Side-chain edits at the interface of a nanobody and a GIY-YIG domain protein

The target is a GIY-YIG domain-containing protein from a Marinilabiliales bacterium: MKTMYVYILQCNDSTYYTGVTNDIERRLAEHSSGVNKTCYTYKRRPVKLLFFESYSDAVIAIEYEKKIKRWSRRKKEALIKGEYESLPKLSKKHFKS

The starting binder is a nanobody, numbered sequentially along its chain: QVQLVESGGGLVQPGGSLRLSCVDSRSILIYGDVNWYRQAPGKERELVAALTNYGSTKYADSVKGRFTISRDNAKNTVYLQMRDLKPEDTAVYYCNLGILVGRGESPWGQGTQVTVSS

Predicted complex (target, then binder):
Amino acid sequence: MKTMYVYILQCNDSTYYTGVTNDIERRLAEHSSGVNKTCYTYKRRPVKLLFFESYSDAVIAIEYEKKIKRWSRRKKEALIKGEYESLPKLSKKHFKS
Amino acid sequence: QVQLVESGGGLVQPGGSLRLSCVDSRSILIYGDVNWYRQAPGKERELVAALTNYGSTKYADSVKGRFTISRDNAKNTVYLQMRDLKPEDTAVYYCNLGILVGRGESPWGQGTQVTVSS
Repeated sequence: MKTMYVYILQCNDSTYYTGVTNDIERRLAEHSSGVNKTCYTYKRRPVKLLFFESYSDAVIAIEYEKKIKRWSRRKKEALIKGEYESLPKLSKKHFKS
Repeated sequence: QVQLVESGGGLVQPGGSLRLSCVDSRSILIYGDVNWYRQAPGKERELVAALTNYGSTKYADSVKGRFTISRDNAKNTVYLQMRDLKPEDTAVYYCNLGILVGRGESPWGQGTQVTVSS
């Protein structure tokens, strides 16, 4: 069973980056140090971690990341603040224990 | 999950000093904002000090000049250095990450008690 993490960073231009990874500690270090020069966050460092959540199912994590990535700024901010009642409900196929 | 552990509290005389520590179980606190709060009996939890992951600090007026928040990235630890302690500083002190972990889970640890009395 492989744990996956969906996360949100705030970039220095106040935009948000949504990602998914199997190693949150390594991925955060990579964003901060700038190892990938083609990554959205590279030119927008420093970045700040605002949210992450673990999943035991990689398919669910990837689908969730794709949905969050397309959310408006308002929806992402609601998630970051824990204001879940204002957010779209996830379907049952995206929610697996 | 992420667990926060505060330590370094205790009983101290007025004018004394304590250094509180905050660690997290995932070593992620260096990537986000970290806050110290306190809660005295019968009072609401109040922000005492904040440190951005960029190094900027903010303090409540009641502790400015006496408290210093800092971070040791090599140890993944955030500190609250408290000097010139007063009876009104008596409270349970909590660190809190400016990072939301999971859906609806509390970011709070158990806290560490600071008691300032003669």

All structures and effects described here are computed predictions, and none has been measured in a laboratory.

The first variant combines Gly32Lys in CDR1 with Gly102Ala in CDR3. Binder Gly32 grazes target Lys48 and Leu49, while the backbone of Gly102 hydrogen-bonds to target Phe52 and Tyr84. Predicted affinity is much lower, and no reliable pose emerges. A lysine near target Lys48 may be repelled, and alanine may restrict the CDR3 backbone.

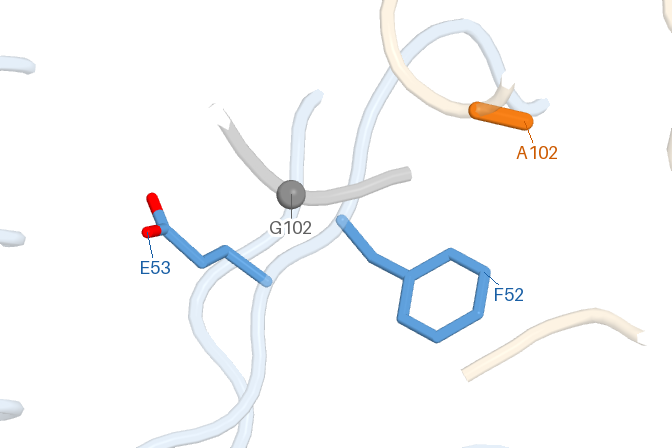
Gly102Ala laid onto the earlier pose near target Phe52 and Glu53, with the old residue in gray, the new in orange and the target in blue. Throughout, dashed lines are the polar contacts of just the one model drawn; the text counts only contacts that most of the models share.

Tyr31Met, Asp33Val and Leu100Asn are tried together. Binder Tyr31 lies against target Leu28 and Ala29 and pairs its backbone with Leu49, Asp33 forms a salt bridge with target Lys48, and Leu100 packs against target Phe51 while pairing its backbone with Leu50 and Phe52. The predicted effect is negative. The complex cannot be placed with confidence, plausibly because a ring, a charge and a hydrophobic contact disappear at once.

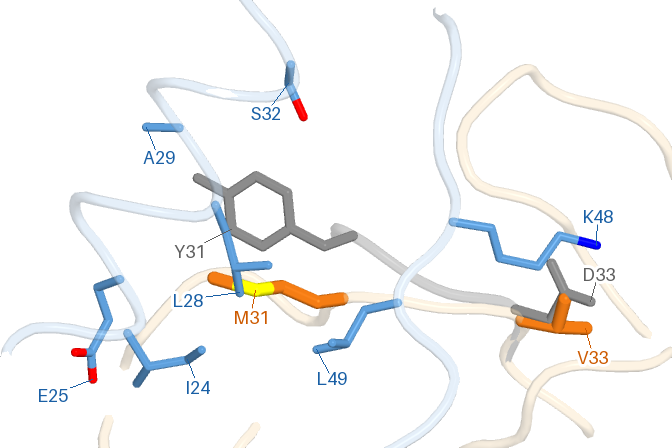
Tyr31Met and Asp33Val laid onto the earlier pose, near target Leu28, Ala29 and Lys48.

Another variant joins Asn53Ala and Tyr54Phe in CDR2 to Leu100Ile. Binder Asn53 hydrogen-bonds to the backbone of target Val47, Tyr54 rests on target Pro46 and Lys48, and Leu100 on target Phe51. Predicted affinity is higher, and this variant becomes the incumbent, the design on which further edits are made. Ala53 gives up the hydrogen bond, but Phe54 adds target Val47, and Ile100 adds target Ile80 while keeping its backbone pairing. Broader nonpolar packing probably accounts for the gain, though no single edit can be credited.

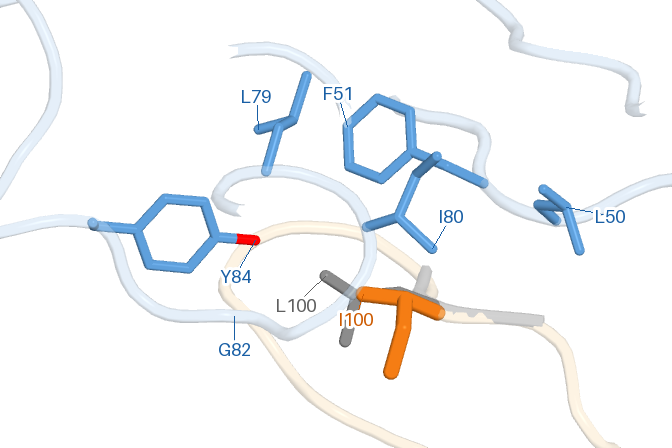
Leu100Ile among target Leu50, Phe51 and Ile80.

Arg26Asp, Asp33Ala and Gly98Ala follow. Binder Arg26 hydrogen-bonds to target Tyr5 and forms a salt bridge with Glu25, Asp33 pairs with target Lys48, and Gly98 lies just within reach of target Leu49 and Leu50. The set is expected to hurt severely and yields no dependable pose. The likely cause is electrostatic, since both charge pairings are removed and an acid is introduced near target Glu25.

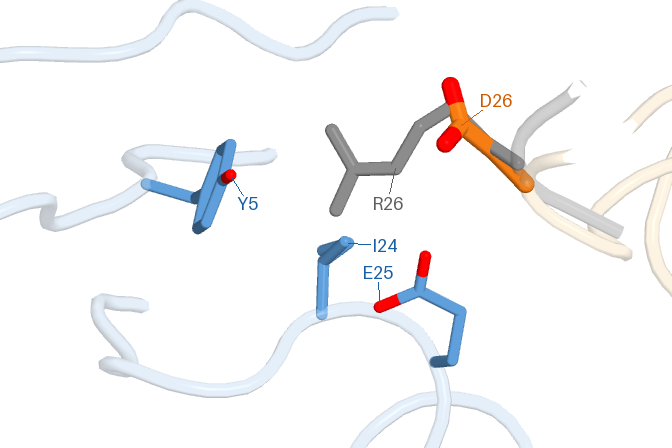
Arg26Asp laid onto the earlier pose, beside target Tyr5 and Glu25.

Gly32Val is made alone, at a binder residue that only brushes target Leu49. The predicted effect is positive, and the edit enters the incumbent. Val32 now packs against that leucine, while binder Ile99 gains target Leu50 and Ile100 gains target Lys81. A compact hydrophobic side chain appears to fill space that glycine leaves empty.

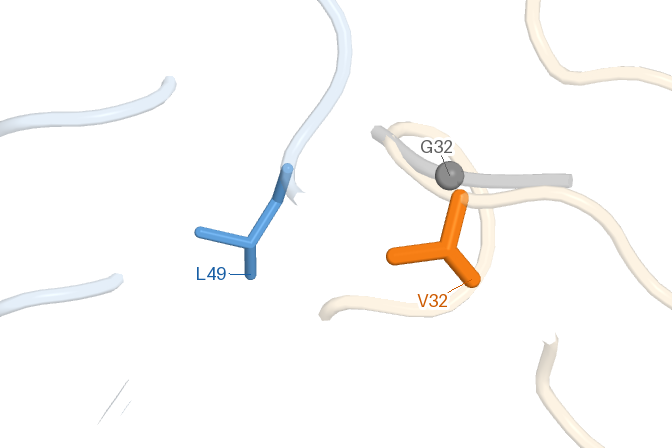
Gly32Val next to target Leu49.

Phe54Leu is paired with Ile100Leu. Binder Phe54 covers target Pro46, Val47 and Lys48, and Ile100 contacts target Phe51 and Ile80 through Gly82. Predicted affinity is far lower. Leu54 retains only Pro46, Leu100 loses its backbone pairing and moves to target Tyr84, and binder Arg26 loses its salt bridge. Leucine at 100 pairs normally in the starting design, so the shift may reflect the combination or the missing ring at 54.

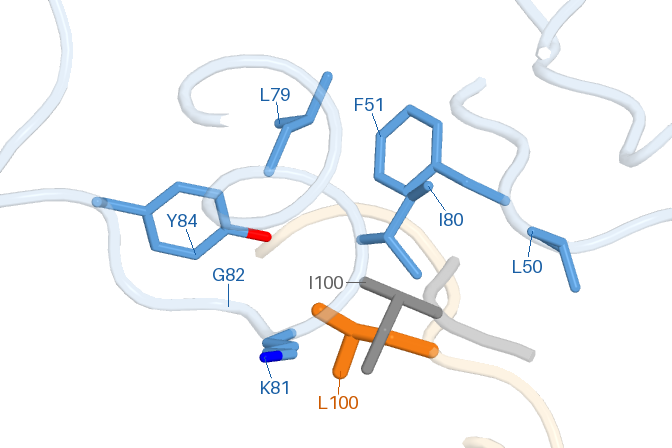
Ile100Leu with target Phe51, Ile80 and Tyr84.

The next variant carries Phe54Ile, Gly102Pro and Arg103Asn. Binder Phe54 spans target Pro46 to Lys48, and Gly102 bonds to target Phe52 and Tyr84. Arg103, which began in a salt bridge with target Glu53, now only skims it and Tyr84. The predicted effect is strongly negative, with no trustworthy pose. Proline has no amide hydrogen to offer a target strand, and isoleucine lacks the flat face of phenylalanine; either could be responsible.

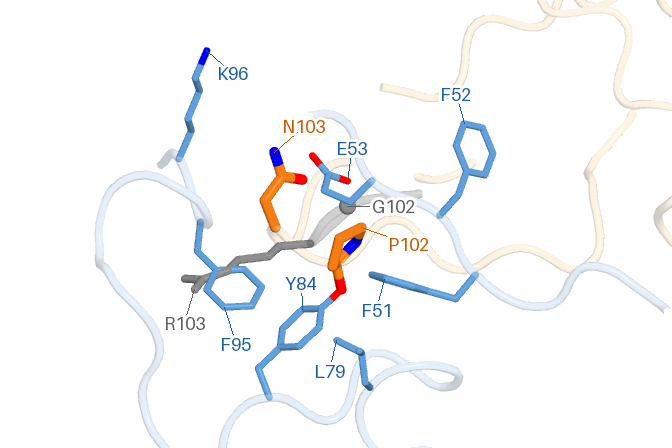
Gly102Pro and Arg103Asn near target Phe52, Glu53 and Tyr84.

Phe54Tyr, Arg103Ser and Ser106Glu alter the binder's ring on target Pro46 to Lys48, its marginal contact with target Glu53 and Tyr84, and a CDR3 residue with no stable partner. Together they are expected to hurt considerably. Tyr54 lacks the contact with target Val47, and binder Arg26 parts from target Glu25. The hydroxyl may seat the ring less well, although the other edits could contribute.

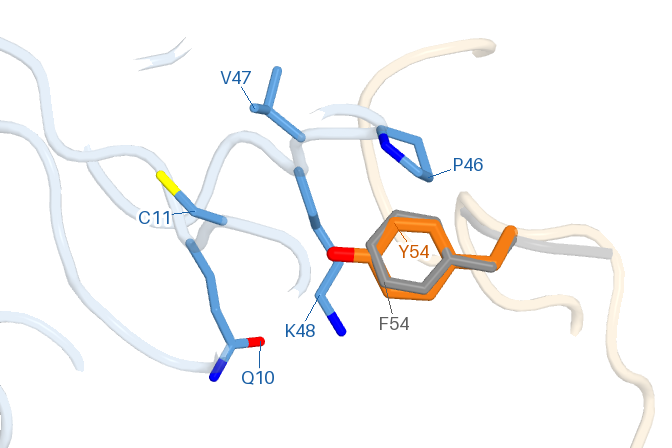
Phe54Tyr beside target Pro46, Val47 and Lys48.

Tyr31Phe is combined with Gly102Ala. Binder Tyr31 sits on target Leu28, Ala29 and Ser32, and Gly102 bonds to target Phe52 and Tyr84. Predicted affinity is again much lower. Phe31 keeps most of its contacts, losing Ser32, whereas Ala102 leaves the target, binder Ile100 loses its backbone bond to target Phe52, and Arg26 loses its polar contacts. This pattern suggests that alanine disturbs the CDR3 pairing.

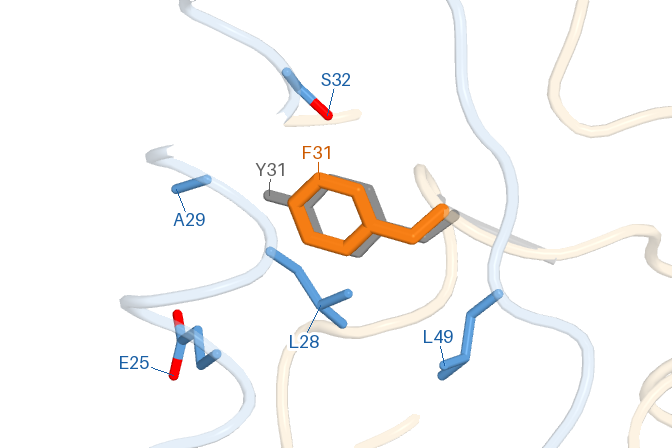
Tyr31Phe against target Leu28, Ala29 and Ser32.

Ile28Val, Tyr31Asp and Asp33Tyr all fall in CDR1. Binder Ile28 touches target Leu28 and Phe52, Tyr31 lies along the helix bearing target Leu28, and Asp33 pairs with target Lys48. The predicted effect is large and negative, and the pose becomes uncertain. Placing a charge against a leucine while removing the lysine's partner probably mismatches both sites.

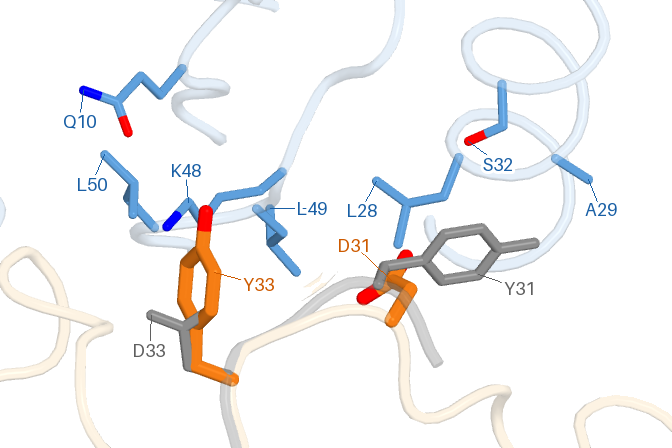
Tyr31Asp and Asp33Tyr laid onto the earlier pose, near target Leu28 and Lys48.

Tyr31His, Ala53Val and Gly102Asp replace binder residues that touch, respectively, the target's Leu28 helix, its Lys48, and its Phe52 and Tyr84. Predicted affinity is essentially unchanged, and the incumbent stays. His31 keeps Leu28 and the backbone bond to target Leu49, and Val53 still meets Lys48. Asp102 preserves the pairing with Phe52 and adds hydrogen bonds to target Ser54. Position 102 can therefore hold a side chain, perhaps when it finds a polar partner.

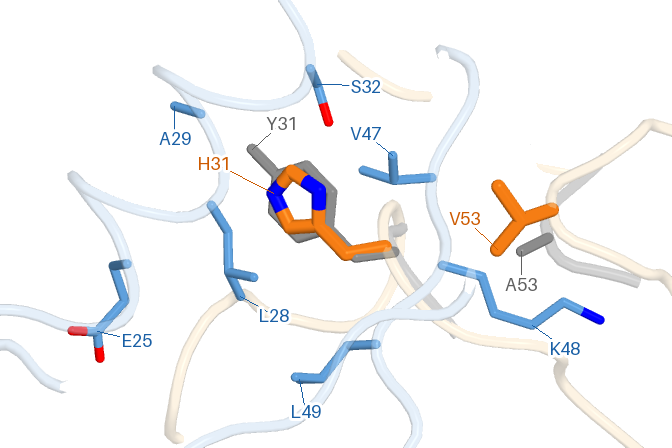
Tyr31His and Ala53Val near target Leu28, Lys48 and Leu49.

A further variant makes Tyr31Val, Phe54Ile and Gly102Ala, changing the binder's rings on target Leu28 and Pro46 and the glycine paired with target Phe52. These edits are expected to hurt greatly, and no convincing pose is found. Branched aliphatic side chains may substitute poorly for rings, but Ala102, present only in variants that fare badly, could be enough.

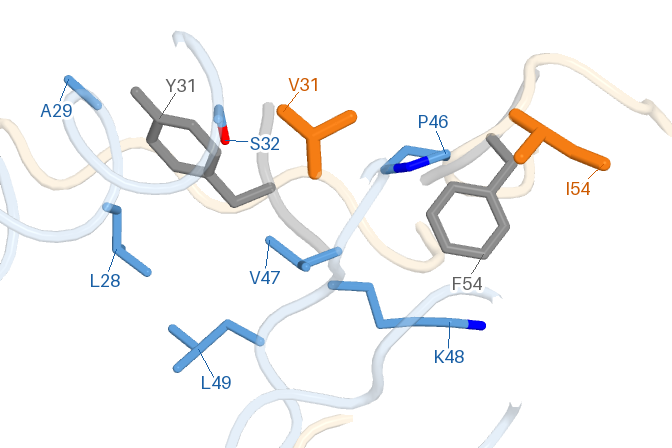
Tyr31Val and Phe54Ile laid onto the earlier pose, near target Leu28, Pro46 and Lys48.

Ile99Val, Val101Thr and Arg103Asn lie in CDR3. Binder Ile99 runs along target Leu49 to Phe52, Val101 rests on Phe52, and Arg103 is at the fringe of target Glu53 and Tyr84. Predicted affinity is higher, and all three are carried forward. Val99 keeps the same partners, and Thr101 adds a backbone hydrogen bond to Tyr84, although binder Gly102 loses its pairing with Phe52. Both Val99 and Thr101 remain beta-branched, which suits an extended strand, but the contacts do not clearly explain the gain.

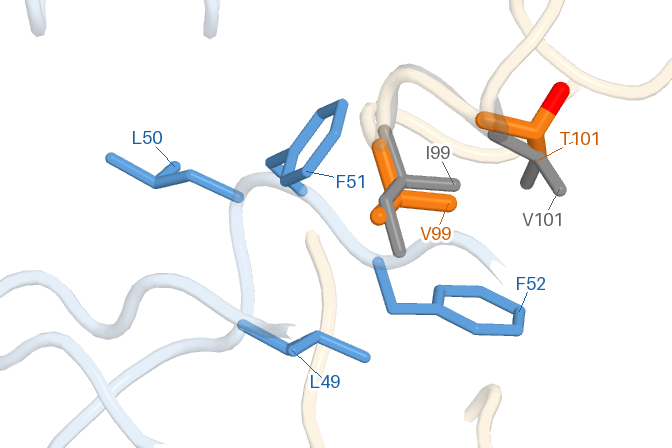
Ile99Val and Val101Thr along target Leu49 to Phe52.

Gly98Pro is a single edit at a binder residue in faint contact with target Leu49 and Leu50. The predicted effect is negative. Pro98 remains near Leu50, but the adjacent Val99 loses target Phe52, suggesting that the rigid ring bends the start of CDR3 out of position.

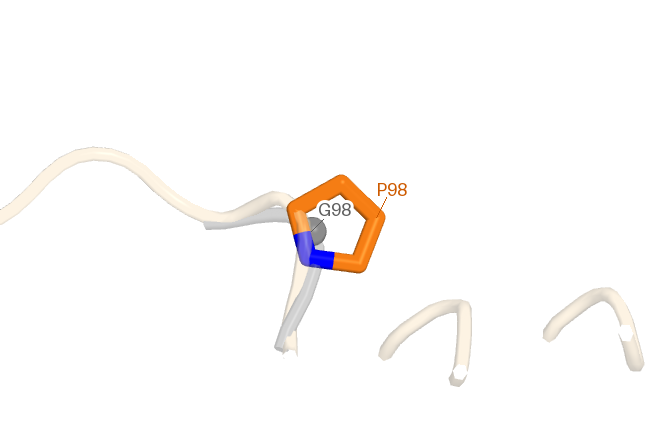
Gly98Pro, with no target residue close enough to be drawn.

Ile28Leu and Leu29Ile exchange isomers in CDR1, where binder Ile28 touches target Leu28 and Phe52 and Leu29 has no lasting contact. The predicted effect is neutral, and neither edit is kept. The new leucine retains only target Phe52, so the other contact seems dispensable here.

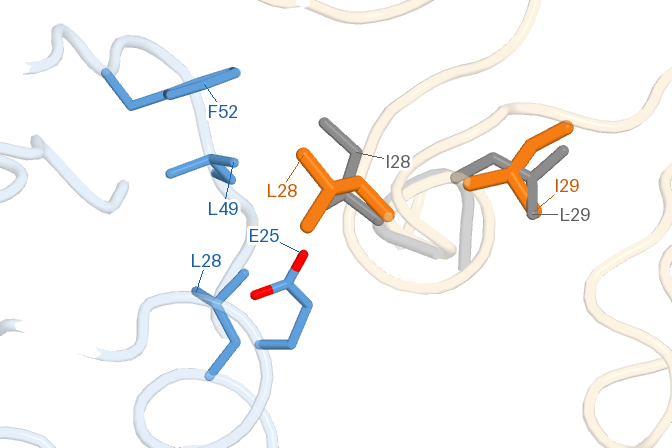
Ile28Leu and Leu29Ile near target Leu28 and Phe52.

Thr52Ser and Ser56Gly shorten CDR2 side chains that make no consistent contact with the target. The pair is expected to help and is adopted into the incumbent. Binder Ser52 just reaches target Lys48, and Gly56 touches nothing. The contacts explain little, though the smaller residues may let the loop settle around Phe54.

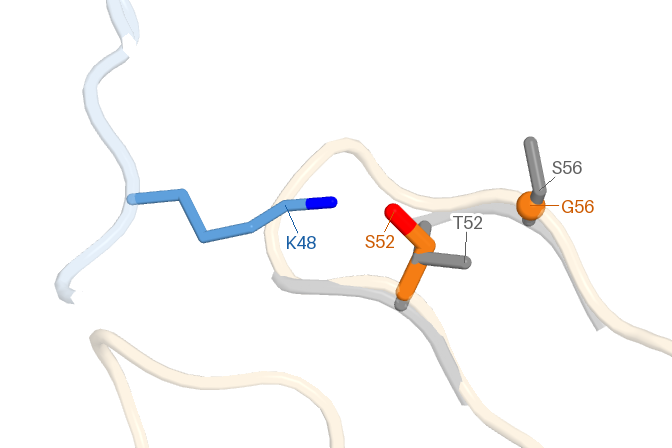
Thr52Ser and Ser56Gly with target Lys48.

Ile28Leu, Phe54Tyr and Gly56Ser are then combined. Binder Ile28 contacts target Leu28 and Phe52, Phe54 now reaches target Gln10 as well as Pro46 to Lys48, and Gly56 has no partner. Predicted affinity is far lower. The leucine again keeps only Phe52, and Tyr54 loses Gln10 and Val47. Because Ile28Leu is tolerated earlier, the added hydroxyl and the reversion at 56 are the likelier causes.

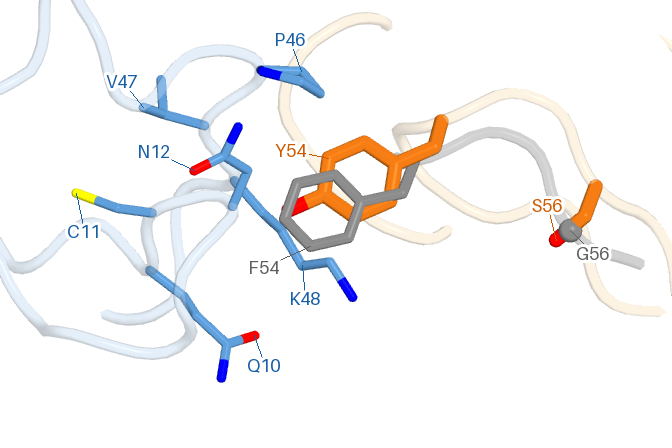
Phe54Tyr and Gly56Ser near target Gln10, Pro46 and Val47.

The best design is thus the incumbent, carrying Gly32Val, Thr52Ser, Asn53Ala, Tyr54Phe, Ser56Gly, Ile99Val, Leu100Ile, Val101Thr and Arg103Asn. Its interface is modelled with confidence, and its predicted affinity is much higher than at the start.

Its sequence is: QVQLVESGGGLVQPGGSLRLSCVDSRSILIYVDVNWYRQAPGKERELVAALSAFGGTKYADSVKGRFTISRDNAKNTVYLQMRDLKPEDTAVYYCNLGVITGNGESPWGQGTQVTVSS

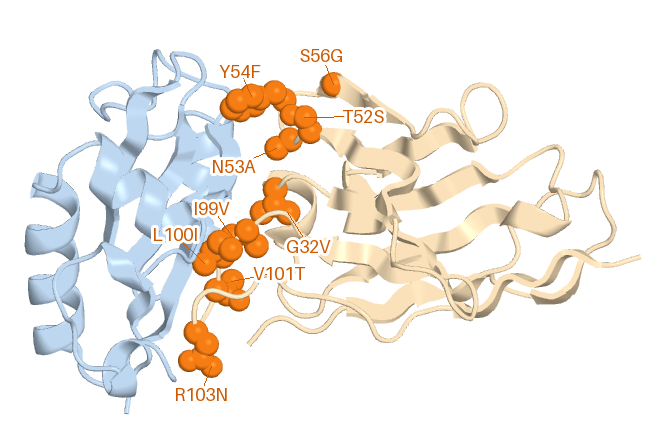
The final complex, with the target in pale blue, the binder in pale orange and the side chains that differ from the start as orange spheres.

The predictions favor a binder that pairs its backbone with the target strand from Leu49 to Phe52 and covers it with beta-branched side chains: valine at binder positions 32 and 99, isoleucine at 100, reaching target Phe51 and Ile80, and threonine at 101. Around this core they favor Arg26 opposite target Glu25, Asp33 opposite target Lys48, a hydrophobic residue at 28 against target Phe52, and tyrosine or possibly histidine at 31 against target Leu28. In CDR2 they favor Phe54, with small neighbors, over target Pro46 to Lys48.

They disfavor proline at binder position 98 and, on the evidence of combined edits only, removal of either charge pairing, aliphatic or acidic residues at 31, leucine, isoleucine or tyrosine at 54, and alanine or proline at 102, where glycine or aspartate is accommodated.